Substitutions in a minibinder against a putative zinc-binding domain protein

The target is a methyltransferase putative zinc binding domain-containing protein from Alphaproteobacteria: MSDKPTLPLEALSLSITQYVVCSKCADELAALLPPQSLQDYAAIDVGFTDYGIQVWCRRHKANIVHIDFQGAKMPADFRRLETS

The starting design is a 93-residue minibinder: SPEEYGKYGGAPKWFRVSQSAAQILIALVKIGIKYYNSPNFKFEELGDQERNELWVKITVGDRVFIFRLTDEKDREFLRENIGELERLIKENQ

Predicted structure:
């Protein structure tokens, strides 16, 4: 495995300025009459794995966000960051 | 995909959440990545998958913050205060 520091911080930064929704849901929502809220329409699963975090759209079975820690090698409970 | 959870070698946890909960989680994860090497910072997922309750615990020095991201009141608090939380983490580095 490459030892390169390839953490995608720039991509992560961009995700904070955008809604977490798949493009198909966004298109459908924009066309709805009467309007429906994004919060009520979106159907989202969030998954925590040994390698990162995944966010999925249940409506379209599409991956919305995939964060891979790329060799950070966090355990399944990776939210507990190291302390010394 | 969800069907492939067992392929990753761990015991993955999955939660059904609102878009706003997902948005807040990603913001907290960004902070966690930024400060993951800090000896005074800890970020933990403490969810109960059976009850579909996504909890996160953030430790900054001697302070402990626990949020239920599947609860609207905790999400509202975080939306208003995530910048202050990050500032606290930064100040404790």
């Amino acid at each position: 495995m490459s030892d390169k520091p390839t953490l995608p911080l720039e991509a992560l930064s961009l995700s904070i300025t955008q809604y977490v929704v798949c493009s198909k849901c966004a298109d459908e929502l924009a066309a709805l009459l009467p309007p429906q809220s994004l919060q009520d329409y979106a159907a989202i699963d969030v998954g925590f794995t040994d390698y990162g975090i995944q966010v999925w759209c249940r409506r379209h079975k599409a991956n919305i966000v995939h964060i891979d820690f790329q060799g950070a090698k966090m355990p399944a409970d990776f939210r507990r960051l190291e302390t010394s | 995909s969800p069907e492939e959870y067992g392929k990753y070698g761990g015991a993955p946890k999955w939660f059904r959440v609102s878009q706003s909960a997902a948005q807040i989680l990603i913001a907290l994860v960004k902070i966690g990545i930024k400060y993951y090497n800090s000896p005074n910072f800890k970020f933990e997922e403490l969810g109960d998958q059976e009850r579909n309750e996504l909890w996160v615990k953030i430790t900054v020095g001697d302070r402990v913050f626990i949020f239920r991201l599947t609860d609207e009141k905790d999400r509202e608090f975080l939306r208003e205060n995530i910048g202050e939380l990050e500032r606290l983490i930064k100040e404790n580095q």

In the starting complex, the binder's first strand pairs with target residues Ile44 to Phe48. Its second helix covers target Tyr19, Val20 and a hydrophobic surface formed by Val46, Phe48, Ile53, Ile67 and Phe69. All structures, and all judgments of whether binding rises, falls or holds, are computed rather than measured. Each trial modifies the best design so far, called the parent.

1. With Q19F, S20H and P39N, the binder is predicted to associate less readily than the parent. Binder Gln19 lies against target Tyr19, Val20, Leu38, Ala42 and Ile44 and hydrogen-bonds to Gln39. Phenylalanine cannot make that bond and, in a shifted pose, keeps only part of the packing. His20 also loses a backbone hydrogen bond to target Gln39, while binder position 39 has no steady contact either way. The lost bonds are a plausible cause.

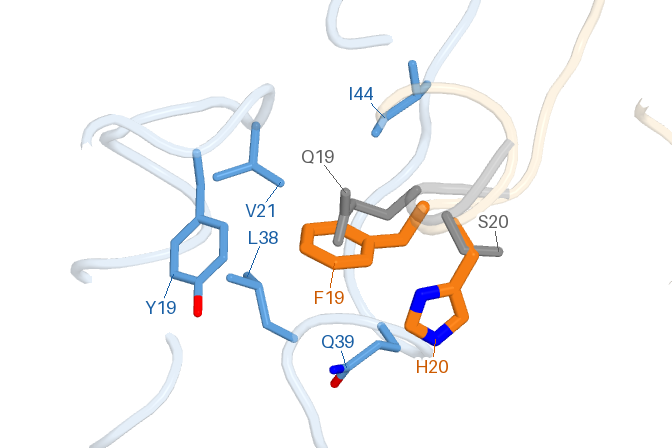
Q19F and S20H near target Tyr19, Leu38 and Gln39, with old side chains gray, new ones orange and target residues blue. Throughout, dashed lines are the polar contacts of just the one model drawn; only those that persist from model to model count as bonds in the text.

2. For F15E, the computed binding outlook is strongly negative. Binder Phe15, in the first strand, pairs its backbone with target Val46 and rests its ring on Phe48. The variant cannot be placed reliably, probably because a carboxylate is costly to bury against that hydrophobic surface.

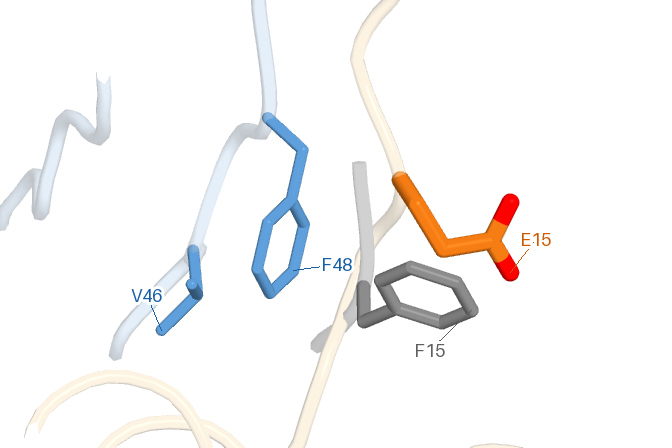
F15E laid onto the parent's pose, beside target Val46 and Phe48.

3. Introducing Y36R leaves predicted affinity about unchanged. The binder's loop tyrosine only grazes target Met74, whereas arginine hydrogen-bonds to the backbone of Phe69. The pose shifts and binder Ser20 loses its bond to target Gln39, so gains and losses may cancel. The parent stays.

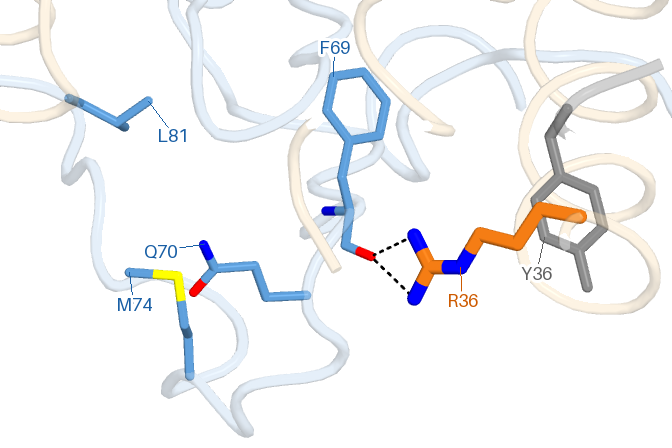
Y36R with target Phe69, Gln70 and Met74.

4. The F15W, Q23L and F43L variant is predicted to associate far less readily, and has no dependable pose. Tryptophan may be too bulky where binder Phe15 meets target Phe48, and leucine removes the amide of Gln23 beside target Tyr19 and Val20. Binder Phe43 has no steady target contact to lose. The effects cannot be separated.

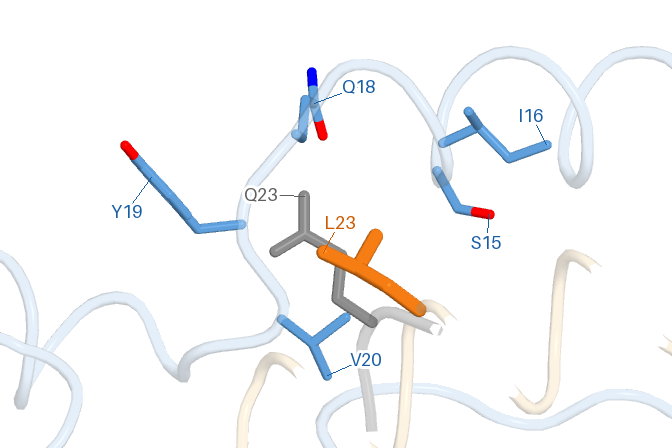
Q23L laid onto the parent's pose, near target Gln18, Tyr19 and Val20.

5. S1Y makes the predicted outlook much worse. The binder's terminal serine touches target Trp56; tyrosine keeps that contact and adds a hydrogen bond to Asp45. These local gains do not explain the result, though the pose shifts and binder Val29 leaves target Ile53.

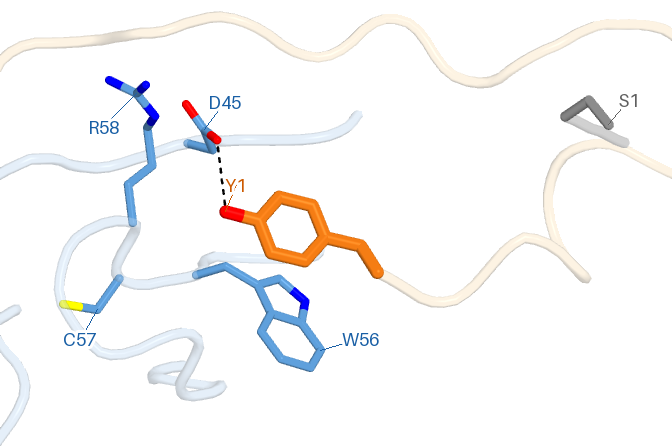
S1Y with target Asp45 and Trp56.

6. F43W lowers predicted affinity. In the binder's second strand, tryptophan reaches target Met74, which phenylalanine does not steadily touch, while binder Gln23 loses target Val20. The larger ring may be awkward to accommodate, but the contacts give no clear reason.

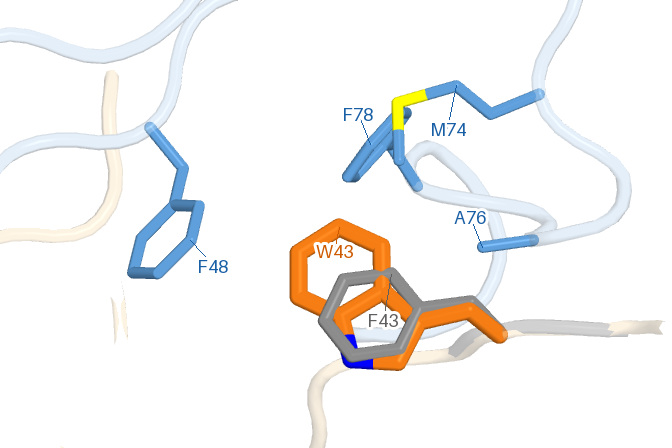
F43W near target Phe48, Met74 and Phe78.

7. With W14L, S18Y and E44Q, the binder is expected to associate far less readily, and its position becomes uncertain. Binder Trp14 spreads across target Asp45, Val46, Gly47 and Trp56, a broad surface that leucine is unlikely to cover. That is my main suspect, though it is not isolated. Binder Ser18 only skims target Gln39, and neutralizing Glu44 should, if anything, ease repulsion from target Asp77.

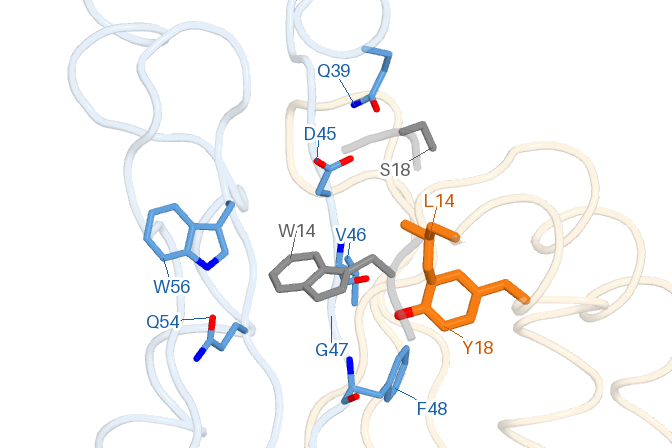
W14L and S18Y laid onto the parent's pose, near target Gln39, Gly47 and Trp56.

8. For S20E, Y36R and E45F, the computed outlook is positive. Binder Glu45, in the second strand, touches only target Phe48. In a shifted pose, Phe45 nestles among target Phe48, Phe69, Met74, Ala76 and Phe78, and its backbone pairs with Pro75 and Asp77. Binder Glu20 retains the backbone bond to target Gln39, and Arg36 rests against target Ala72. Replacing a charge with a ring in a hydrophobic pocket is the likeliest source of the gain, although the substitutions arrive together. All three are carried forward in the new parent.

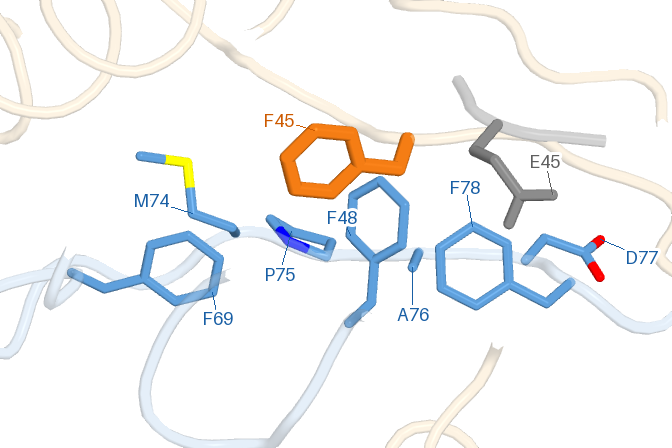
E45F among target Phe48, Phe69, Met74, Ala76 and Phe78.

9. Introducing Q23L, E44L and F45D sharply decreases predicted affinity. Binder Asp45 keeps the backbone pairing but loses target Phe69, Met74 and Ala76, and puts a charge back among aromatic rings. Leu23 gives up the hydrogen bonds that Gln23 makes in this parent to the backbone of target Ile16, Thr17 and Gln18. Either loss could matter; binder position 44 touches target Pro75 as before.

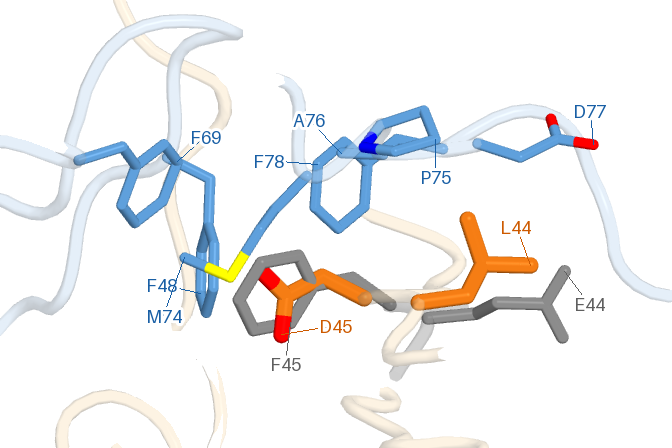
F45D and E44L near target Phe48, Pro75 and Phe78.

10. The F45I variant is predicted to associate less readily. Isoleucine preserves the backbone pairing and contact with target Phe48 and Met74, but no longer reaches Phe69, Ala76 or Phe78. This single substitution suggests that hydrophobicity alone is insufficient, and that the pocket prefers the reach and flat shape of a ring.

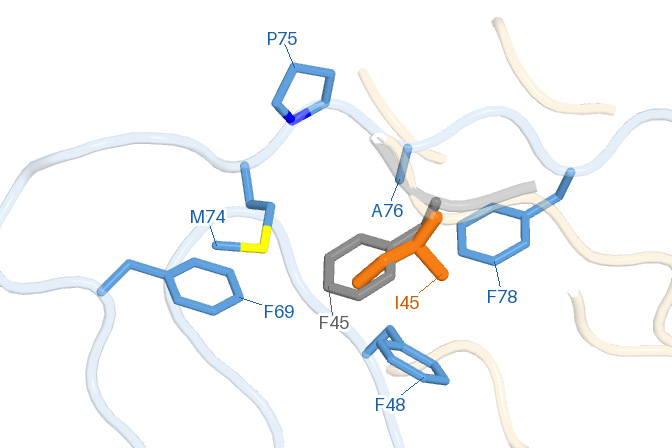
F45I with target Phe48, Phe69, Met74 and Phe78.

11. For E20M, R51Q and L54E, the modelled outlook is negative. Binder Met20 loses the backbone bond to target Gln39, and Glu54, in the third strand, loses leucine's contact with target Phe48. Binder Arg51 is peripheral to begin with. The pose shifts, and a charge near the aromatic patch may be partly responsible.

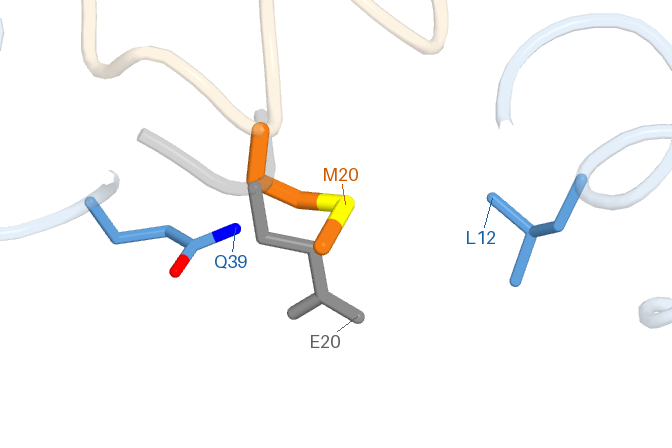
E20M with target Leu12 and Gln39.

12. Together, R16L, I26V and F43E greatly reduce predicted affinity. Binder Leu16 cannot form arginine's salt bridge to target Asp45, though it also removes a like charge near Arg58. The shorter Val26 keeps target Ile67 but loses Val20 and Val65, and Glu43 gives up the contact Phe43 now makes with target Met74. The damage may well be cumulative.

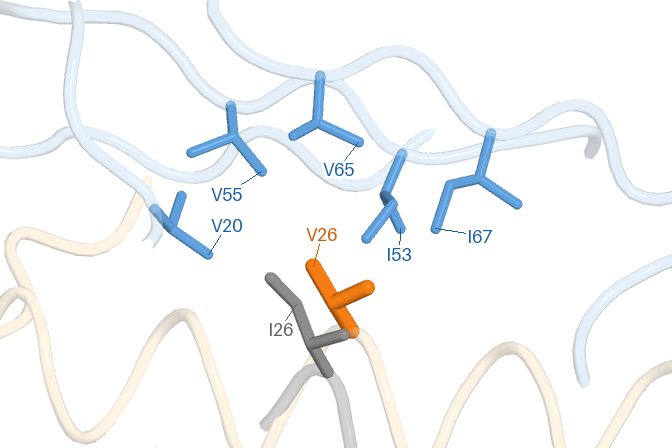
I26V near target Val20, Val65 and Ile67.

13. The K7I, I31T and R51A variant is predicted to associate about as readily as the parent, which is retained. Binder Lys7 loses its contact and backbone hydrogen bond with target Asp50, while Ile31 and Arg51 give up only glancing contacts with target Leu12 and Leu81. These rim interactions seem to contribute little.

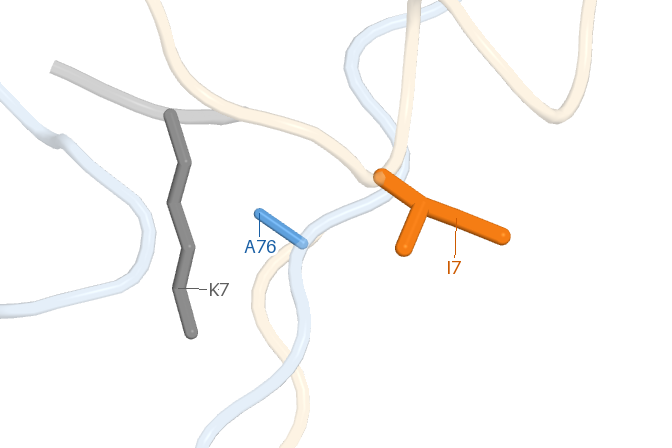
K7I, with target Ala76 drawn.

14. R79E has a neutral computed outlook and is not kept. Arg79, in the binder's third helix, just brushes target Ile16, and glutamate makes no steady contact. Binder Arg75 gains a hydrogen bond to the backbone of that target residue, which may compensate.

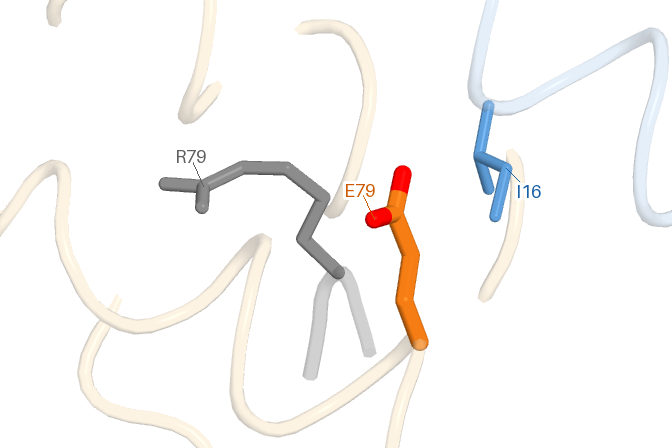
R79E beside target Ile16.

15. Introducing K34M decreases predicted affinity. Lys34, in the binder's second helix, lies marginally against target Glu10, and methionine has no steady partner. The pose shifts, and binder Gln19 and Glu20 lose contacts with target Ala42 and Gln39. Loss of a weak electrostatic attraction could contribute, but so slight a contact explains little.

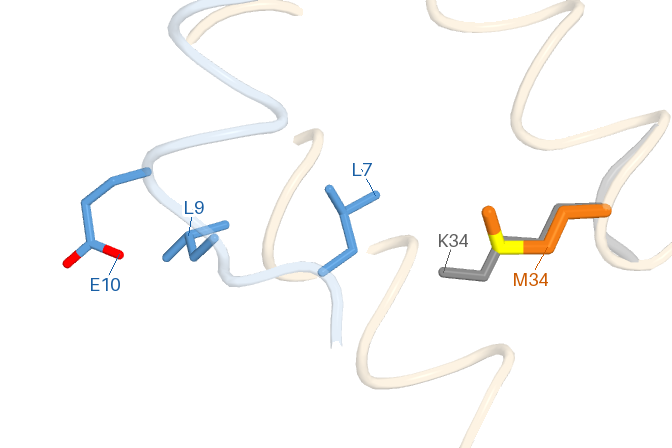
K34M near target Leu7, Leu9 and Glu10.

16. With L46N, the binder is expected to associate much as before, and the parent stands. Both side chains only graze target Asp77 and Phe78. Neighbors in a strand point opposite ways, so position 46 probably faces away from the pocket that holds binder Phe45.

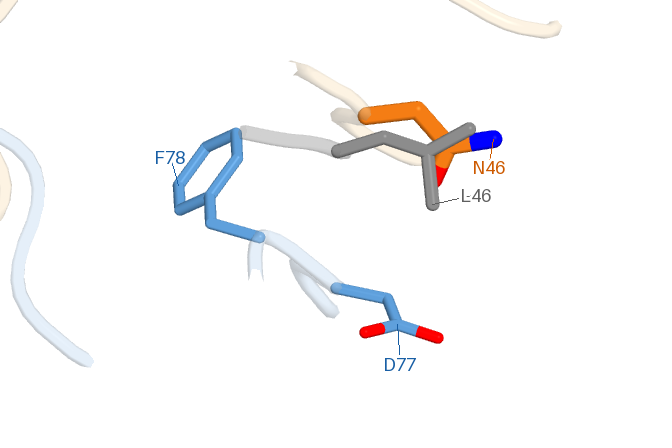
L46N beside target Asp77 and Phe78.

17. For G6E, Q23D and F45L, the predicted outlook is negative. Binder Leu45 loses target Phe69, Met74 and the backbone bond to Asp77. Asp23 bonds to the backbone of target Val20, but lacks glutamine's side-chain donor and loses the bonds to Ile16, Thr17 and Gln18. Binder position 6 gives up only a faint contact with target Asp50. The result fits a preference for Phe45 and Gln23 without separating them.

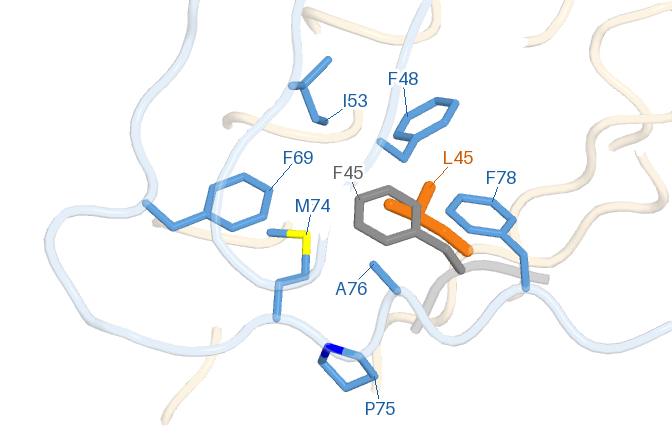
F45L among target Phe48, Phe69, Met74 and Phe78.

18. A22L lowers predicted affinity. Ala22, in the binder's second helix, sits against target Val20; leucine reaches Val55 instead. The pose shifts and binder Phe15 loses target Phe48, suggesting that the extra bulk wedges apart a close-fitting surface.

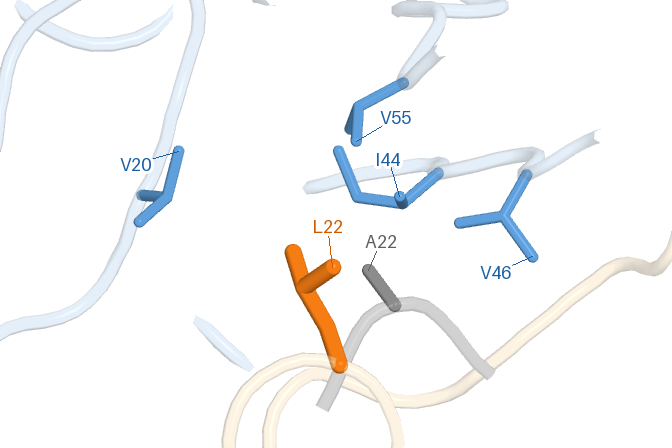
A22L among target Val20, Ile44, Val46 and Val55.

19. The K13H variant is predicted to associate more readily than the parent. Like lysine, histidine in the binder's first strand pairs its backbone with target Phe48 and touches Phe78. A largely neutral ring may suit that aromatic neighbor better, but the unchanged local contacts do not establish why. Elsewhere, binder Tyr8 gains target Trp56 and Arg36 bonds to the backbone of target Gln70, while binder Leu25 and Ile26 lose some packing. The substitution is kept.

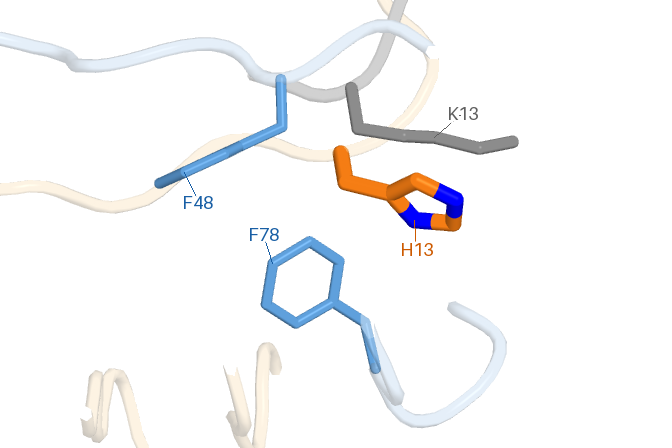
K13H with target Phe48 and Phe78.

The best design carries K13H, S20E, Y36R and E45F, has a confidently modelled interface, and is predicted to bind far better than the start: SPEEYGKYGGAPHWFRVSQEAAQILIALVKIGIKYRNSPNFKFEFLGDQERNELWVKITVGDRVFIFRLTDEKDREFLRENIGELERLIKENQ

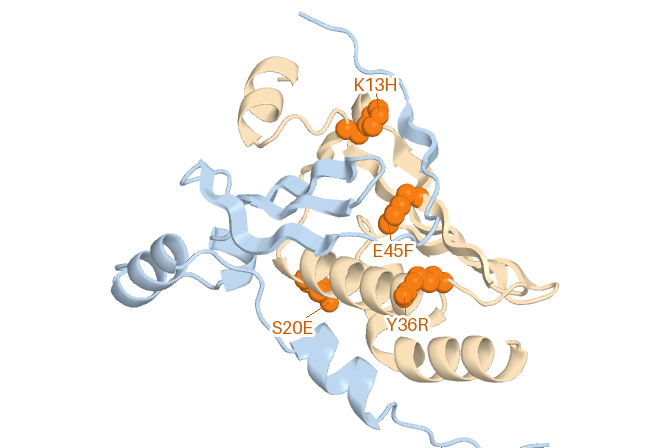
The final complex, with the target pale blue, the binder pale orange and side chains that differ from the start as orange spheres.

For this target, the predictions favor backbone pairing along two stretches, with hydrophobic packing between them. Binder residues 13, 15 and 17 pair with target Phe48, Val46 and Ile44, while binder residues 45 and 47 pair with the target's Pro75 to Asp77 stretch. The best-supported side-chain preferences are phenylalanine at binder position 45, filling the pocket lined by target Phe48, Phe69, Met74 and Phe78; phenylalanine at 15; histidine over lysine at 13; and a small residue at 22.

Less directly, since they changed only in combination, the predictions favor keeping binder Trp14 across the target strand, hydrophobic Ile26 and Leu54, and Gln19 and Gln23 for hydrogen bonds to target Gln39 and the backbone around Ile16. Binder positions 7, 31, 46, 51 and 79 tolerate the substitutions tried. The predictions argue against acidic side chains facing the aromatic patch and against added bulk at binder positions 1, 22 and 43, even when it brings a new contact.